Designing a minibinder against a DUF1652 protein

The target, a DUF1652 domain-containing protein from Pseudomonadaceae: MKRSEHLTVTDIETVLNNSMRSVRSKCRVEADRTLTVQLNYQDEDFTVVGISRDQYRDVQSLRQLGRHLLEEIEATIIMSAMRNNTSLRAKAQAH

The starting binder, 74 residues long: SNAPGYRLDEPTLEKLISKTESLVEELVRDYNRAVEEGAPEEEVERIYGYTMMAREYLESLLRRLEEVRRAAAQ

The predicted pose of the binder on its target:
């Protein structure tokens, strides 16, 4: 296969960070050429492994990857909102 | 289904499972307290709905952890 461009790790991080607001990503390419992405959302880290070269080889594939990773973070956002929207400590604080 | 080839690593899944288990326990306590104190039915239903969502999420995490462990054993 012939590619017209080569993405650096910094390029990959830039595309992913632009695709996921409020989430920071750090990436590394492993010796087996899979990508590892560490996502950070509100001081929580999520490590994703086993991303194949086909998923990060170009900008279009990275945008699709970003949408899938965002789905993982959305679950965490929903869980955080549940915790914040319950009245777990509200009555104790009112007294 | 058309699942991606990547996965959350085992430590991340274990952390999420632990946090979600703790949340389910908090939600059950909040539900029981709301019922005991006569809270509005809308509030009771909301807490119940959150509890069900958290339990569904927990079940999906447990299935994913099992898959990760099975793959590592091969």
């Amino acid at each position: 296969m012939k590619r017209s461009e080569h993405l650096t790790v910094t390029d990959i991080e830039t595309v992913l960070n632009n695709s996921m607001r409020s989430v920071r990503s750090k990436c590394r390419v492993e010796a087996d050429r899979t990508l590892t992405v560490q996502l950070n959302y509100q001081d929580e880290d999520f490590t994703v492994v086993g991303i194949s070269r086909d998923q990060y080889r170009d900008v279009q594939s990275l945008r699709q990857l970003g949408r899938h990773l965002l789905e993982e973070i959305e679950a965490t956002i929903i869980m955080s909102a549940m915790r914040n929207n319950t009245s777990l400590r509200a009555k104790a604080q009112a007294h | 289904s058309n699942a991606p080839g990547y996965r959350l690593d085992e430590p991340t899944l274990e952390k999420l499972i632990s946090k979600t288990e703790s949340l389910v326990e908090e939600l059950v306590r909040d539900y029981n307290r709301a019922v005991e104190e006569g809270a509005p039915e809308e509030e009771v239903e909301r807490i119940y709905g959150y509890t069900m969502m958290a339990r569904e999420y927990l079940e999906s995490l447990l299935r994913r952890l099992e898959e990760v462990r099975r793959a590592a054993a091969q």

The site combines an exposed strand edge with a helical surface. The binder's N-terminal loop pairs with that edge, R7 and D9 making backbone hydrogen bonds to target V49 and T47, while Y6 sits among target V48, I51, L65, H68 and L69. Binder helix 1 runs from target E44 and F46 toward R83, and helix 2 faces target E72, A75, M79 and M82.

All structures and outcomes here are computed, so each verdict comes from a prediction rather than an experiment. Each mutant is made from, and compared with, the incumbent: the best design so far.

1. G5R+E26D is predicted to bind better and becomes the incumbent. In the loop, glycine only grazes the target, whereas R5 forms a salt bridge with target D54 and a backbone hydrogen bond to Q55. On helix 1, the shorter D26 pairs with target R83. Both changes match opposite charges, and either could account for the gain.

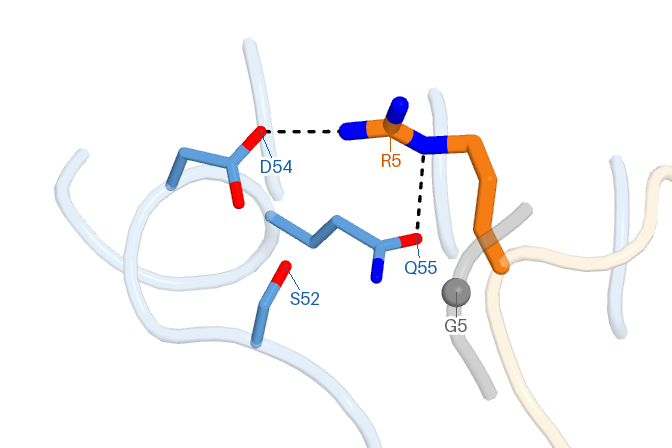
G5R near target S52, D54 and Q55, with the old residue gray, the new one orange and the target's residues blue. The close-ups each come from a single predicted structure, whose polar contacts are dashed; the text follows the consensus of the predictions, so the two can differ.

2. E43L+M53I also improves predicted binding and is carried forward. On helix 2, L43 reaches target A90, a nonpolar contact that glutamate lacks, while I53 gives up methionine's contact with target M82. Farther away, binder N2 and P4 engage target Q64. The gains apparently outweigh the losses, though neither change is tested alone.

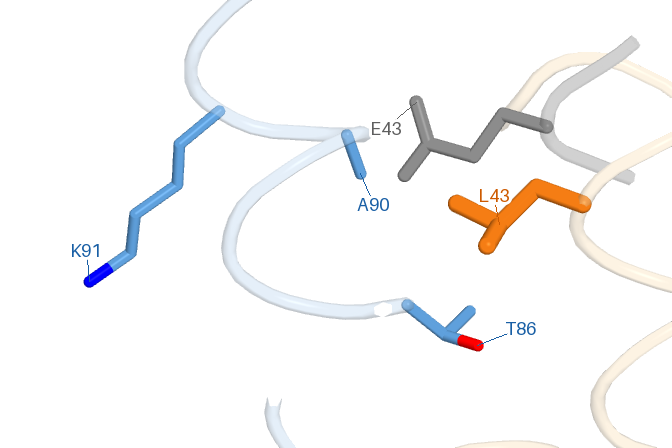
E43L beside target T86, A90 and K91.

3. P4L+L8K is predicted to bind far worse. In the incumbent's loop, P4 rests against target Q64, L65 and H68, and L8 against E72. The mutant cannot be placed reliably, so it offers no contacts to interpret. Losing proline's rigidity or leucine's hydrophobicity may unsettle the loop.

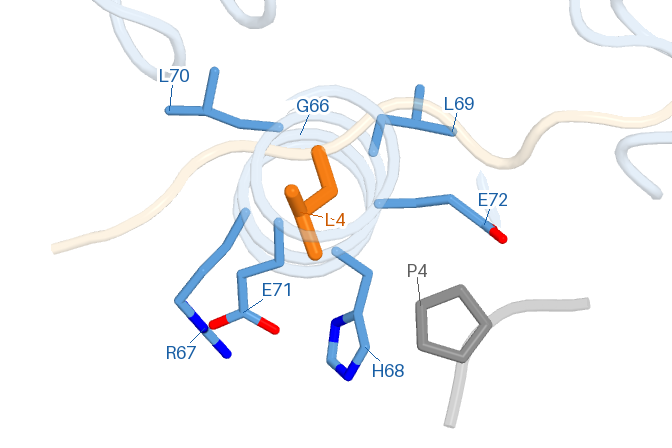
P4L overlaid on the incumbent's pose, near target H68, L69 and E72.

4. With R5L+L61R, predicted binding is worse. L5 keeps the backbone bond to target Q55 and adds packing on Q55 and H68. On helix 2, R61 bonds to target E72 and T76, where leucine hardly reaches. These gains do not explain the result, but the loop's lost contacts with target Q64 and L65 might.

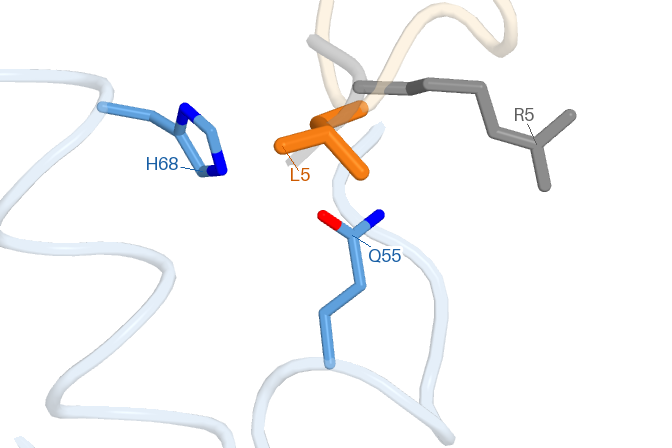
R5L beside target Q55 and H68.

5. Y6W+K19Q is predicted to bind worse. Tryptophan touches more of the hydrophobic pocket but loses tyrosine's hydrogen bond to target E72. On helix 1, Q19 reduces a salt bridge with target E44 to a neutral hydrogen bond. The binder shifts, and its P4 leaves target Q64 and L65. Either the bulk or the lost charge could be responsible.

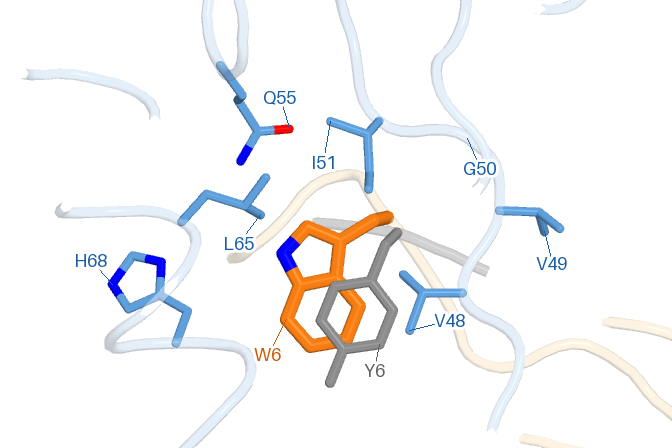
Y6W among target V48, I51, L65 and H68.

6. The mutant Y50Q+R64K is expected to bind worse. Both helix 2 positions keep their roles, Q50 against target M82 and K64 paired with target E72. The binder moves, however, and helix 1 loses packing on target F46 and R83, suggesting a cost away from the changed residues.

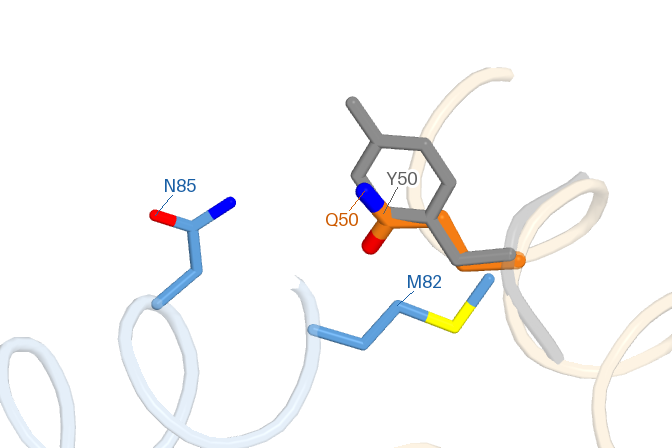
Y50Q near target M82 and N85, with the incumbent overlaid on the new pose.

7. Predicted binding is far worse for R5Q+L23M. Q5 retains the loop's backbone bond to target Q55, and M23 on helix 1 meets target M79 as leucine does. Binder K15 leaves target F46, and binder Y57 loses its hydrogen bond to target E72, but these differences hardly explain so large a drop.

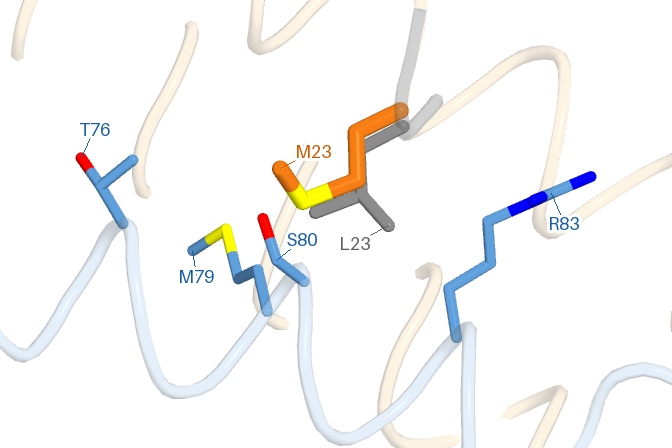
L23M near target T76, M79 and R83.

8. P4S+Y50E is predicted to bind worse. Serine keeps the loop's contact with target H68 but not with Q64 or L65. E50 stays against target M82 and, like binder D30, gains a salt bridge to target R89. The pose shifts and packing on target F46 and R83 is lost, which the new charge pairs apparently cannot offset.

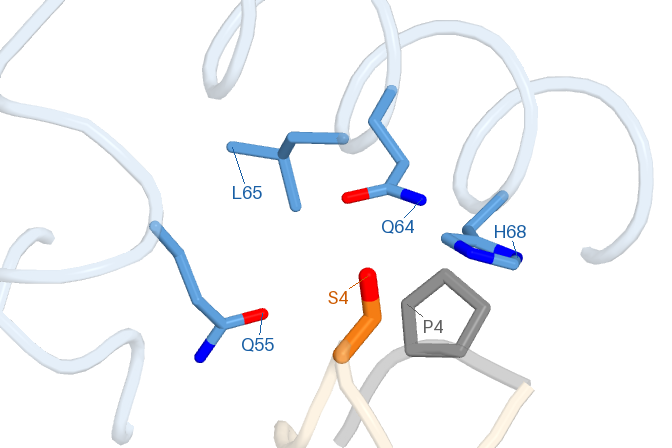
P4S near target Q64, L65 and H68.

9. A54L+L61V makes predicted binding far worse. On helix 2, L54 now presses against target M79, while V61 has no lasting target contact. Hydrogen bonds from binder N2 to target Q64 and from binder Y57 to target E72 disappear. Leucine may crowd the interface, or the β-branched valine may weaken the helix.

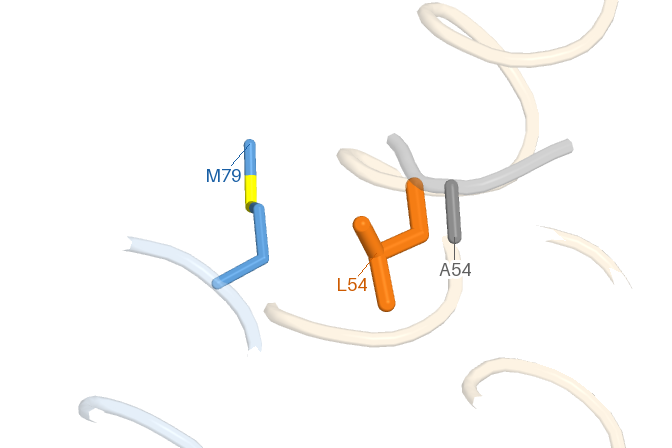
A54L beside target M79.

10. A3T+L16F is predicted to bind worse. Loop position 3 only brushes target Q64 and H68 with either side chain. On helix 1, F16 keeps leucine's contact with target F46 and extends to T76, yet binder Y57 loses its bond to target E72. The larger ring may fit less comfortably despite reaching farther.

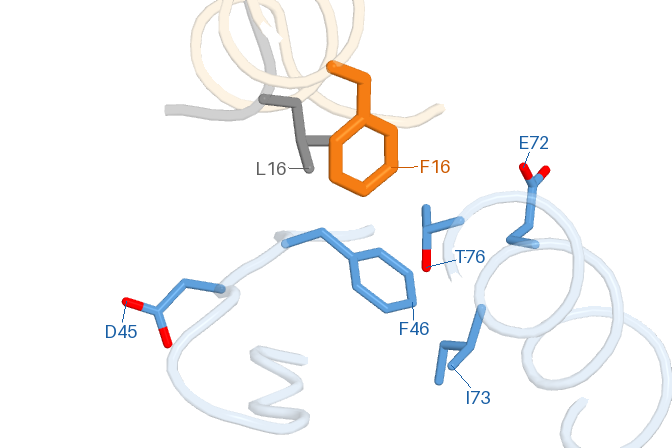
L16F near target F46, E72 and T76.

11. For D26P+D30M, the prediction is far worse binding. In the incumbent, D26 lies against target R83 and D30 forms a salt bridge with it. Neither replacement holds a target contact, and binder L27 also lets go of that arginine. Removing the acids probably costs electrostatic attraction, and proline may distort helix 1.

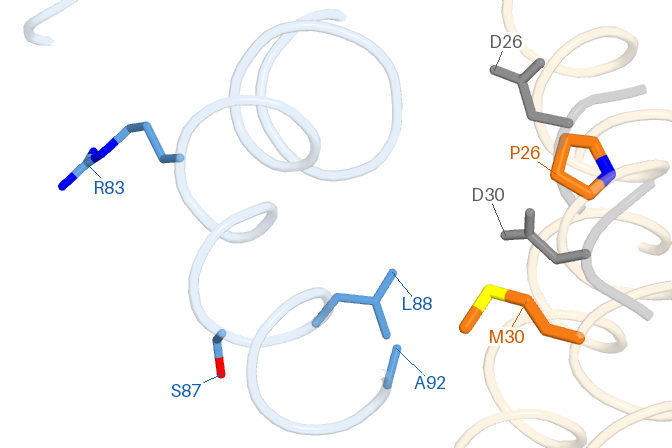
D26P and D30M near target R83, S87 and L88.

12. L8T+L23Y is predicted to bind far worse. Loop residue 8 moves from target E72 to F46. Y23 keeps target M79, adds M82 and R83, and hydrogen-bonds to the M82 backbone and T86. But the binder shifts: its K15 releases target D45 and F46, and its K19 approaches the like-charged target R83. Accommodating the ring may displace the rest of helix 1.

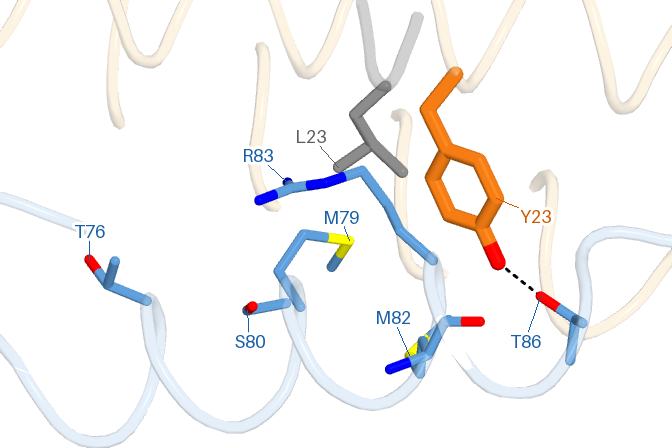
L23Y among target M79, M82, R83 and T86.

13. Y6W+K15R gives far worse predicted binding. Again tryptophan spreads across the pocket without a hydrogen bond to target E72, the pose moves, and binder P4 loses packing. R15 keeps the bond to the target D45 backbone but not lysine's packing on E44 and F46. The repeated pattern casts suspicion on W6, although it never appears alone.

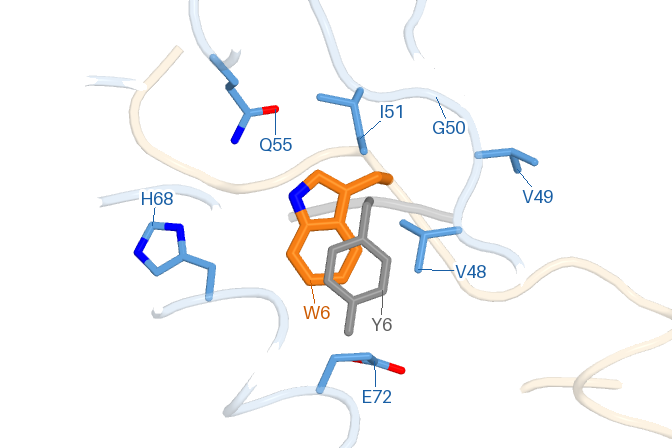
Y6W among target V48, G50, I51, H68 and E72.

14. P4T+L27K is expected to bind worse. T4 hydrogen-bonds to target H68 but, like serine, misses Q64 and L65. On helix 1, K27 trades leucine's packing on target R83 for contact with M82 and hydrogen bonds to T86 and the nearby backbone. Such polar bonds compete with water and may not repay the lost packing.

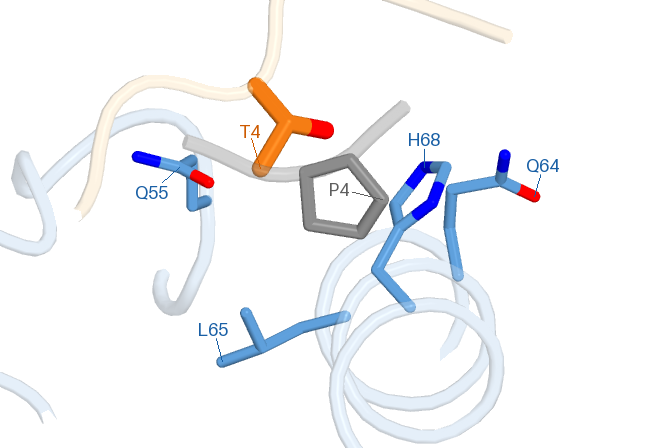
P4T near target Q64, L65 and H68.

15. D26A+Y57P is predicted to bind worse. A26 still touches target R83 but has no charge to offer it. P57 loses tyrosine's packing on target A75 and M79 and its hydrogen bond to E72. Proline also lacks the backbone NH that a helix needs, so helix 2 may suffer.

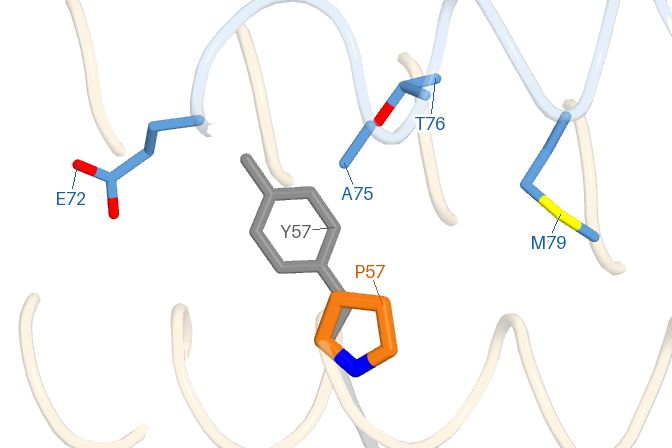
Y57P opposite target E72, A75 and M79.

16. Y50N+S60D is predicted to bind better and replaces the incumbent. On helix 2, N50 stays against target M82 and adds a hydrogen bond to its backbone, which neither Q50 nor E50 makes. The short amide may have just the reach needed. Binder K15 also gains a salt bridge to target E44, and binder L43 meets target T86. Position 60 has no stable target contact before or after, though D60 could help indirectly.

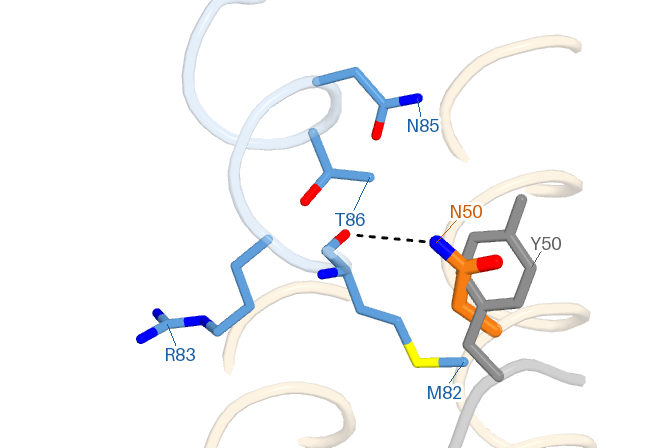
Y50N near target M82, N85 and T86.

17. With L16F+D26Y, predicted binding is worse than the new incumbent's. F16 again adds target T76. Y26 hydrogen-bonds to target S87 and still lies against R83, but the salt bridges from binder positions 26 and 30 are gone, as is the bond from binder N50 to target M82. Lost charge pairing is a plausible cause, though F16 may contribute.

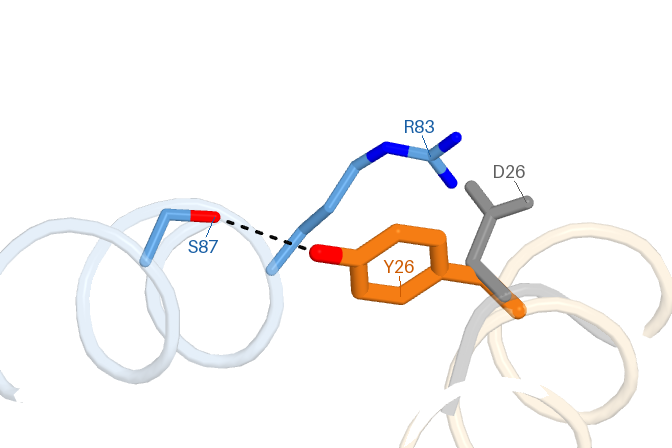
D26Y beside target R83 and S87.

The best design is mutant 16, which carries G5R+E26D+E43L+Y50N+M53I+S60D. It is predicted to bind far better than the start, with a confidently modelled interface.

Its sequence: SNAPRYRLDEPTLEKLISKTESLVEDLVRDYNRAVEEGAPEELVERIYGNTMIAREYLEDLLRRLEEVRRAAAQ

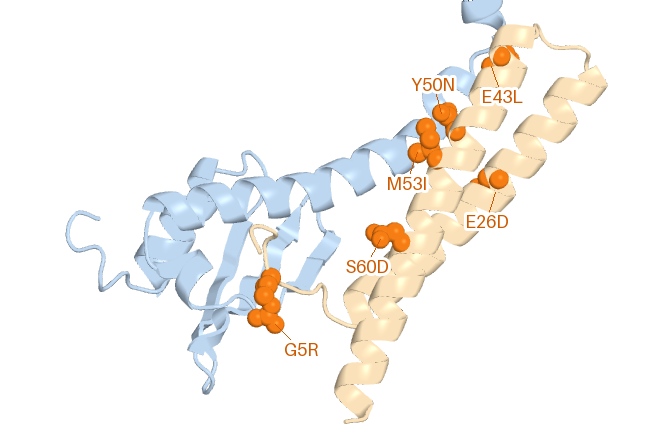
The final complex, with the target pale blue, the binder pale orange and side chains that differ from the start as orange spheres.

What does this target want? Because the changes come in pairs, preferences at single positions are inferences. In the binder's loop, the predictions favor proline at 4, arginine at 5 and tyrosine at 6, whose ring occupies the hydrophobic pocket while the residue hydrogen-bonds to target E72. Positions 7 and 9 supply backbone pairing with the target's strand edge.

On helix 1, they favor lysines at 15 and 19 for target E44, leucines at 16 and 23 for target F46 and M79, and aspartates at 26 and 30 for target R83. On helix 2, the favored set is a nonpolar L43 near target T86, a short amide at 50 for target M82, an aromatic Y57 over target A75 and M79, and a positive R64 for target E72.

The predictions argue against prolines within these helices, extra bulk at binder positions 6, 16, 23 and 54, and removal of the acids facing target R83. Above all, they disfavor new local contacts that come at the expense of the fit across the rest of the site.